An aspartate in a loop of the target, an integrating conjugative element protein from Gammaproteobacteria, offers a binder both its charged side chain and its backbone. Hydrophobic residues lie beside it, and several lysines sit elsewhere in the site.

The target's sequence is: MIKLASFIFLSSVVIADFGSTVDLKHYIGNKQEASKPKQASIESVSKSLENKFPLNTKMNLGKVEQFEVSDKFKTLNMALISDEPAALNWLNRNYDKLKSSGAIIALIKVDTLQNYQQLNSIVTKAGLNLALLDSSIFDGEITSYPVLIQNGMVTQ

The starting design, a three-helix minibinder of 65 residues, is: DDKEELKEAMALFFYELNRHMKGEADGSEEERETLAWVRRVFERLEGDPIAKTLLPLFKIAYGVN

Folding the sequences together gives this model.
Amino acid sequence: MIKLASFIFLSSVVIADFGSTVDLKHYIGNKQEASKPKQASIESVSKSLENKFPLNTKMNLGKVEQFEVSDKFKTLNMALISDEPAALNWLNRNYDKLKSSGAIIALIKVDTLQNYQQLNSIVTKAGLNLALLDSSIFDGEITSYPVLIQNGMVTQ
Amino acid sequence: DDKEELKEAMALFFYELNRHMKGEADGSEEERETLAWVRRVFERLEGDPIAKTLLPLFKIAYGVN
């Protein structure tokens, strides 16, 4: 059973409208740079998620020879996967490494909201963090998945 | 708590990032306030493995590249 309702409840914790509140700290120059967004922003996220499937990628499912990332990606700790059987088998084989290092699991290709919800439930129950990610942020540098981006390296 | 706040910031971050990467970001005040709050959370909690990976990714997408 997917536990999406539990995740949504955590995401929908009431957000105070910091933009309408003024206190004594305002007069002593102690200013907040940013306030937590209003509940309407969270509702917009939920609505938009229903319209974002399928999530597709220009990357290819396939074999990856390890390589060093460019400097901009050197500190990432993230696995790139899809909902396809080969990528999920890779996730299972690498579970201990991913969990022990606290890697974020980025789902870059998934056909339906239902597939995302099912996978998110499984991954979260296993103690990992799943996120939907548009893989175009890696265009020109990472061309195939599944991979782990960690310690300045892309590995499979 | 900090873990709950980080999870909320992560959810909002990926929502905005995916809109940005698809050219769907609208540059609204709400979007800017959301991203500013997300950045503040990641900076404050940079000792956490999630924030350690997401703050650089935030900078790639929204900062100096």

All structures and binding changes here come from computer prediction, and none is measured in the lab. Each variant carries mutations made on the template, the best binder so far.

Is E8M with K52L an upgrade? Binder Glu8, in helix 1, forms a salt bridge with target Lys36, while binder Lys52, in helix 3, grazes target Thr75. No, it is a predicted downgrade. Met8 rests against target Ile42, and Leu52 finds no steady partner. Losing a polar contact with Lys36 may be the cost, though either mutation could be responsible.

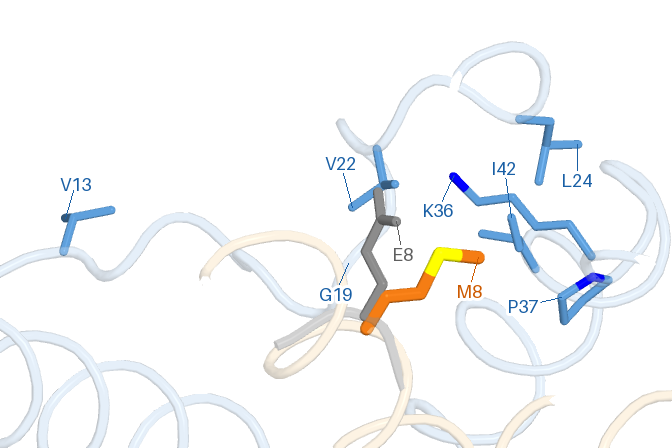
E8M near target Lys36, Pro37 and Ile42, with the old side chain gray, the new one orange and target residues blue. These views use one predicted model apiece and draw its polar contacts as dashes; the discussion ignores those that don't recur across predictions.

Does M21Q with R40I hold the target more firmly than the template does? Binder Met21, in helix 1, lies against target Asp134, Ser136 and Ile137, and Arg40, in helix 2, hydrogen-bonds to the backbone of target Ala34. No, less firmly, by prediction. The binder shifts, Gln21 hydrogen-bonds to Ser136, and Ile40 meets target Ile28, Lys31 and Ala34. A polar amide may sit poorly beside Ile137, but its effect is not isolated.

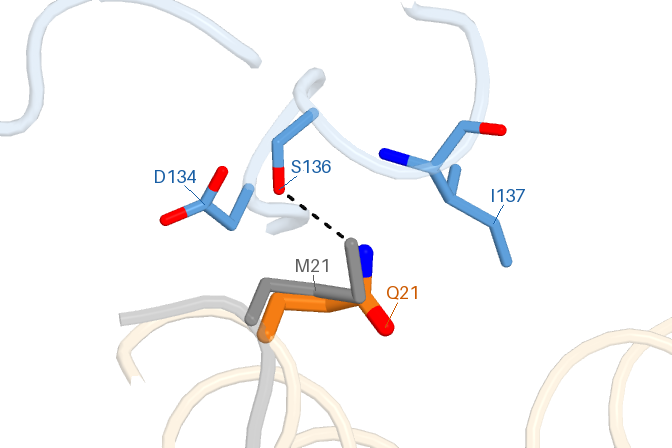
M21Q beside target Asp134, Ser136 and Ile137.

How would L17V with N18H change the interaction? In helix 1, Leu17 brushes target Leu133 and Ile137, while Asn18 touches Leu133 and hydrogen-bonds to the backbone of target Leu132 and Asp134. It is predicted to weaken it greatly. The binder moves, Val17 only skims Leu133, and His18 lies against target Lys52. The lost backbone bonds, well suited to a small amide, are a plausible cause, although Val17 may contribute.

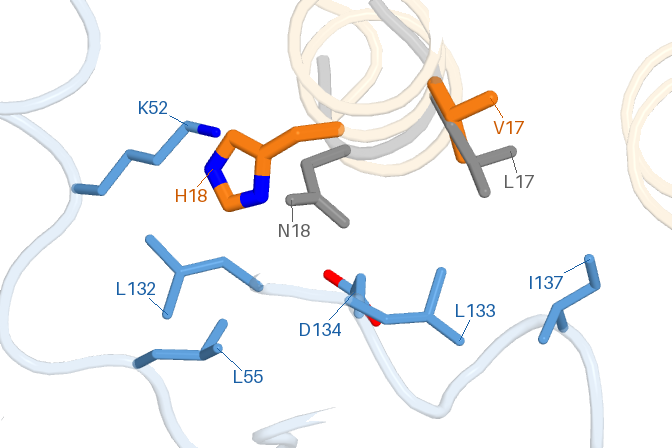
N18H and L17V among target Lys52, Leu132, Leu133, Asp134 and Ile137.

Is M21L with R32A favourable or unfavourable for binding? Binder Met21 covers target Asp134, Ser136 and Ile137, while Arg32, in helix 2, has no steady partner. Favourable, in the prediction, and both mutations enter the template. In a shifted pose, Leu21 keeps Asp134 and Ile137, and Ala32 meets target Tyr27. Either nonpolar contact could explain the gain.

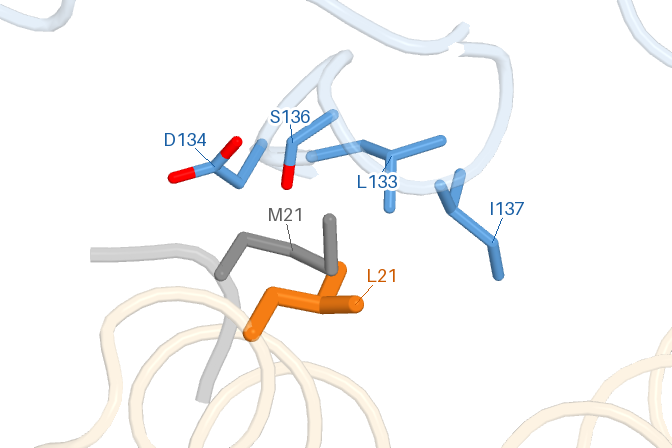
M21L beside target Leu133, Asp134, Ser136 and Ile137.

Is L21K with G27K an upgrade? Binder Leu21 rests on target Asp134 and Ile137, and Gly27, in a binder loop, makes no lasting contact. No, it is a large predicted downgrade. Lys27 reaches target Leu24, but Lys21 leaves Ile137 and hardly meets Asp134, despite their opposite charges. Lost hydrophobic packing may be to blame, as may losing glycine's flexibility.

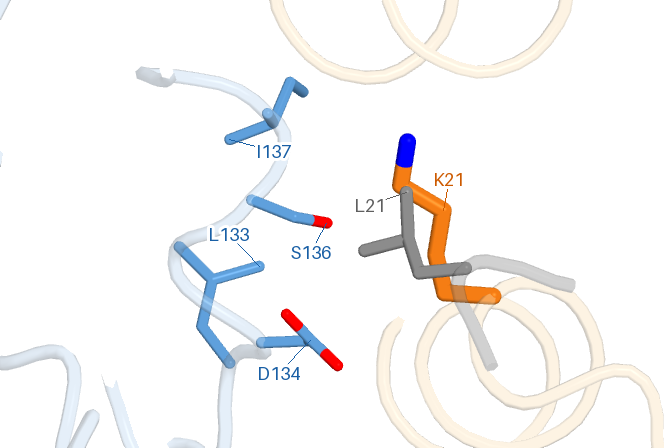
L21K beside target Leu133, Asp134, Ser136 and Ile137.

Does L21H alone, replacing the same leucine against target Asp134 and Ile137, leave the target more firmly bound? No, far less firmly, as modelled. His21 touches target Ser136 and Ile137 and hydrogen-bonds to both. This spot seems to prefer an aliphatic side chain, perhaps because new hydrogen bonds do not repay the cost of taking a polar ring out of water.

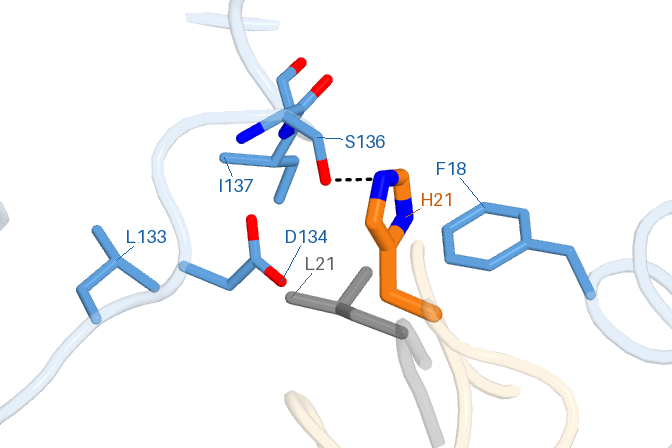
L21H with target Asp134, Ser136 and Ile137.

How would E24L, at a binder loop glutamate that forms a salt bridge with target Lys52, change the interaction? It is expected to weaken it greatly. The variant cannot be placed reliably on the target, so its contacts are unknown. Leucine cannot pair with lysine's charge, which suggests that the bridge is an anchor.

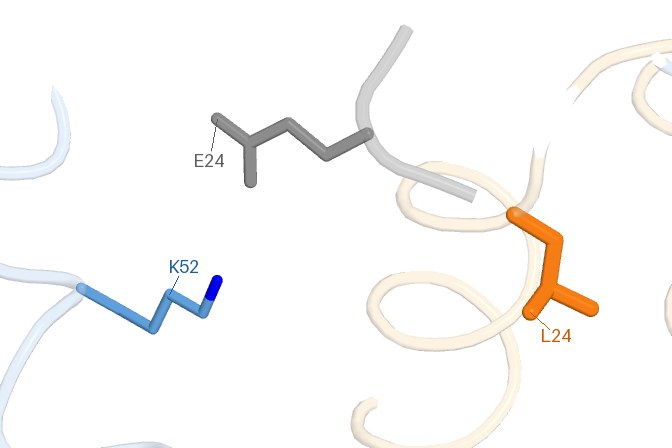
E24L laid onto the template's pose, near target Lys52.

Is E8Y with M10N favourable or unfavourable? In helix 1, Glu8 pairs with target Lys36, and Met10 leans on target Asn129. Strongly unfavourable for predicted binding. Tyr8 lies against target Lys36, Pro37 and Ile42 and hydrogen-bonds to the backbone of Pro37 and Lys38, while Asn10 has no steady contact. Tyrosine's new contacts apparently cannot offset what is lost at one or both positions.

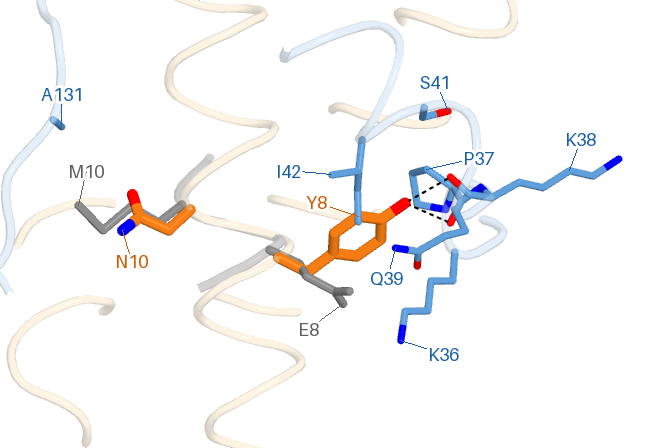
E8Y and M10N with target Lys36, Pro37, Lys38, Ile42 and Ala131.

Is P56A, at a helix 3 proline that grazes target Thr75, an upgrade? Yes, a predicted upgrade, and it joins the template. Ala56 only brushes target Thr75 and Leu76, but binder Leu57 trades target Ile137 for Met78, and binder Ile60 gains Leu76. Alanine restores the backbone NH that proline lacks, so a more regular helix may seat these neighbours better.

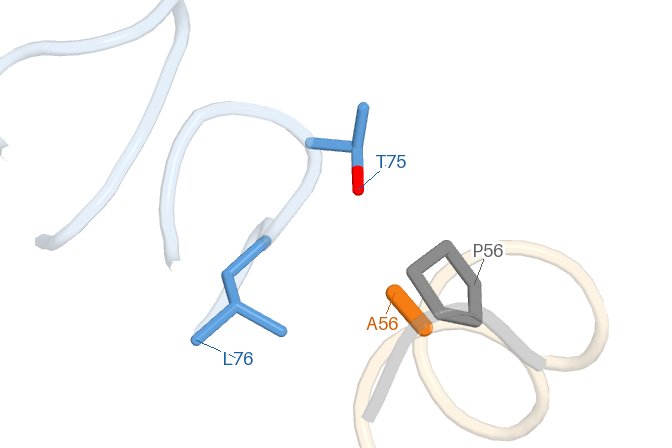
P56A beside target Thr75 and Leu76.

Does E29D, at a helix 2 glutamate with no steady target contact, give a firmer hold? No, the computed hold is about as firm, and the template stays. The pose shifts, but Asp29 also lacks a partner, so shortening this acid probably matters little.

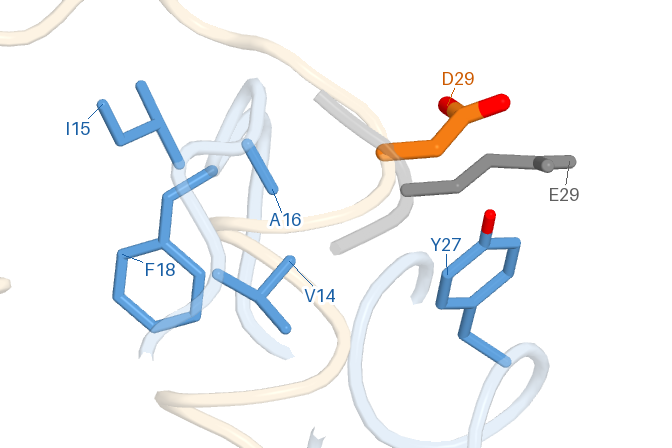
E29D with target Val14, Ile15, Ala16, Phe18 and Tyr27.

How would W37F with R39F change the interaction? In helix 2, Trp37 lies along target Ser35, Lys36 and Pro37, and Arg39 skims target Gly29. By prediction, it likely wouldn't change it, and neither mutation is kept. Phe37 retains Lys36 and Pro37, and Phe39 meets target Ile28. A smaller aromatic ring may suffice against this loop.

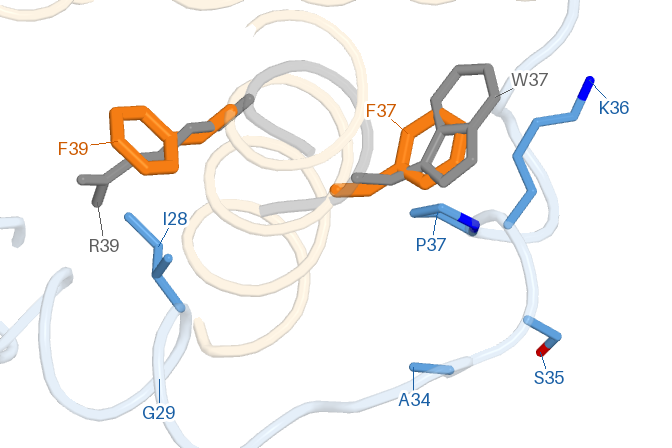
W37F and R39F near target Ile28, Gly29, Ser35, Lys36 and Pro37.

Is A11Q with I50M favourable or unfavourable? Ala11, in helix 1, just reaches target Val45, and Ile50, in helix 3, sits against target Ile104 and Asn129. Neither; the pair looks neutral in the prediction and is set aside. Gln11 has no steady partner, while Met50 keeps both of isoleucine's, suggesting that another hydrophobic side chain can serve there.

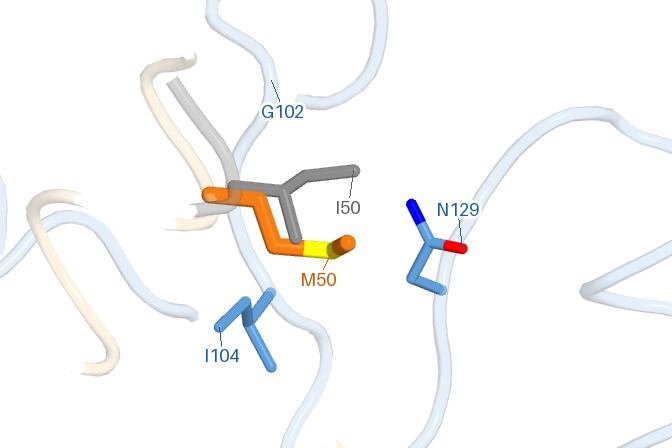
I50M beside target Gly102, Ile104 and Asn129.

Is E8Q with V64I an upgrade? Binder Glu8 pairs with target Lys36 and touches Ile42, while Val64, in the binder's tail, grazes target Lys25. No, more of a predicted sidegrade, so the template stands. In a shifted pose, Gln8 hydrogen-bonds to Lys36 and Ile64 brushes target Leu24. Lys36 may be content with an uncharged polar partner.

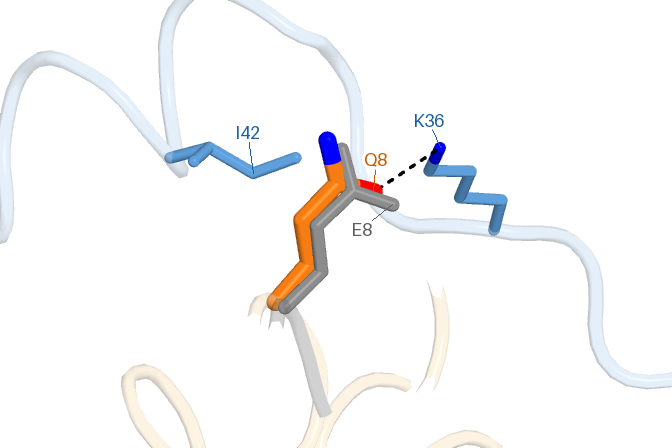
E8Q beside target Lys36 and Ile42.

Does F14M with L57Y leave the target more firmly bound? Phe14, in helix 1, rests on target Ala131 and Leu133, and Leu57, in helix 3, on target Leu76 and Met78. No, far less firmly, as computed. Met14 exchanges Leu133 for target Leu132. Tyr57 contacts target Met78, Leu133 and Ile137 and hydrogen-bonds to the Asp134 backbone, while binder Asn18 loses its bond to Leu132. Removing one ring or wedging in another may upset the packing around Asn18.

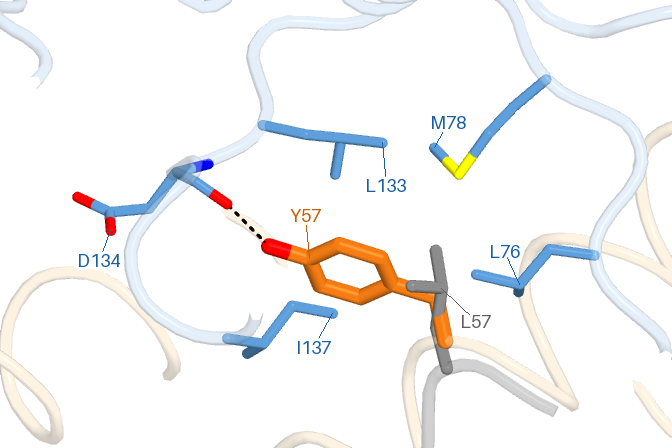
L57Y among target Leu76, Met78, Leu133, Asp134 and Ile137.

How would V64I alone, at the binder valine that grazes target Lys25, change the interaction? The prediction shows essentially no change, and the template stays. Ile64 makes no lasting contact, so its extra carbon probably has nothing to grip.

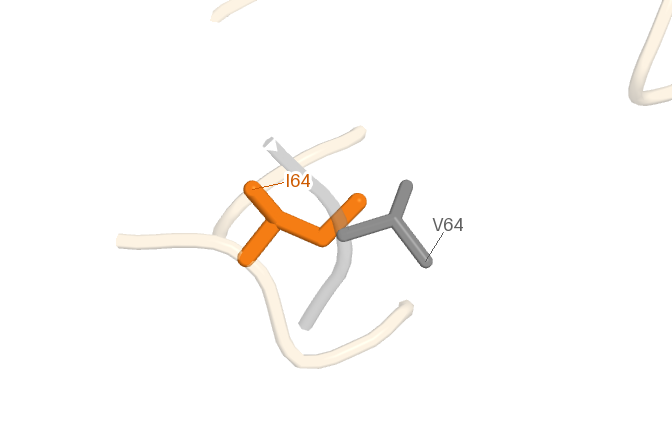
V64I, with the old binder laid onto the new pose and no target residue near enough to draw.

Is Y15I with R40S favourable or unfavourable? Tyr15, in helix 1, leans on target Val45, and binder Arg40 now only skims target Gln32 and Ala34. Neither; predicted binding is about the same, and the pair is not kept. Ile15 meets target Val45 and Ser48, and Ser40 brushes Ala34. Isoleucine seems to preserve the packing, and the arginine probably contributes little in this template.

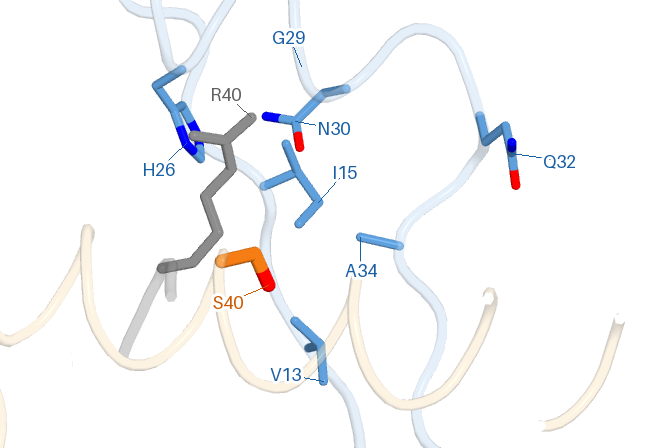
R40S near target Gly29, Gln32 and Ala34.

The best design carries M21L, R32A and P56A, and is predicted to bind far better than the starting one. Its sequence is: DDKEELKEAMALFFYELNRHLKGEADGSEEEAETLAWVRRVFERLEGDPIAKTLLALFKIAYGVN

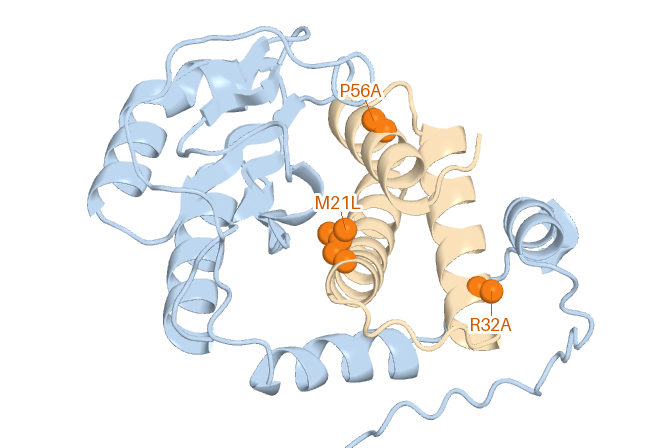
The final complex, with the target pale blue, the binder pale orange and the side chains that differ from the start as orange spheres.

The predictions favour a binder that fits closely along the target's stretch from Ala131 to Ile137. There the binder offers an aromatic Phe14, a small amide at Asn18 for backbone hydrogen bonds, and an aliphatic Leu21, though only position 21 is tested alone. They also favour an acidic Glu24 facing target Lys52 and, less certainly, a polar partner for target Lys36 at position 8 and a nonpolar Met10 by target Asn129. Helix 3 does better with alanine than proline at 56, with binder Leu57 and Ile60 against target Leu76.

Binder positions 15, 37 and 50 appear to accept the hydrophobic replacements tried, and conservative changes at 29 and 64 gain nothing. The predictions argue against polar or charged residues at 21, against giving up the salt bridge at 24, and against disturbing the packing around Asn18, even when the new side chain adds contacts of its own.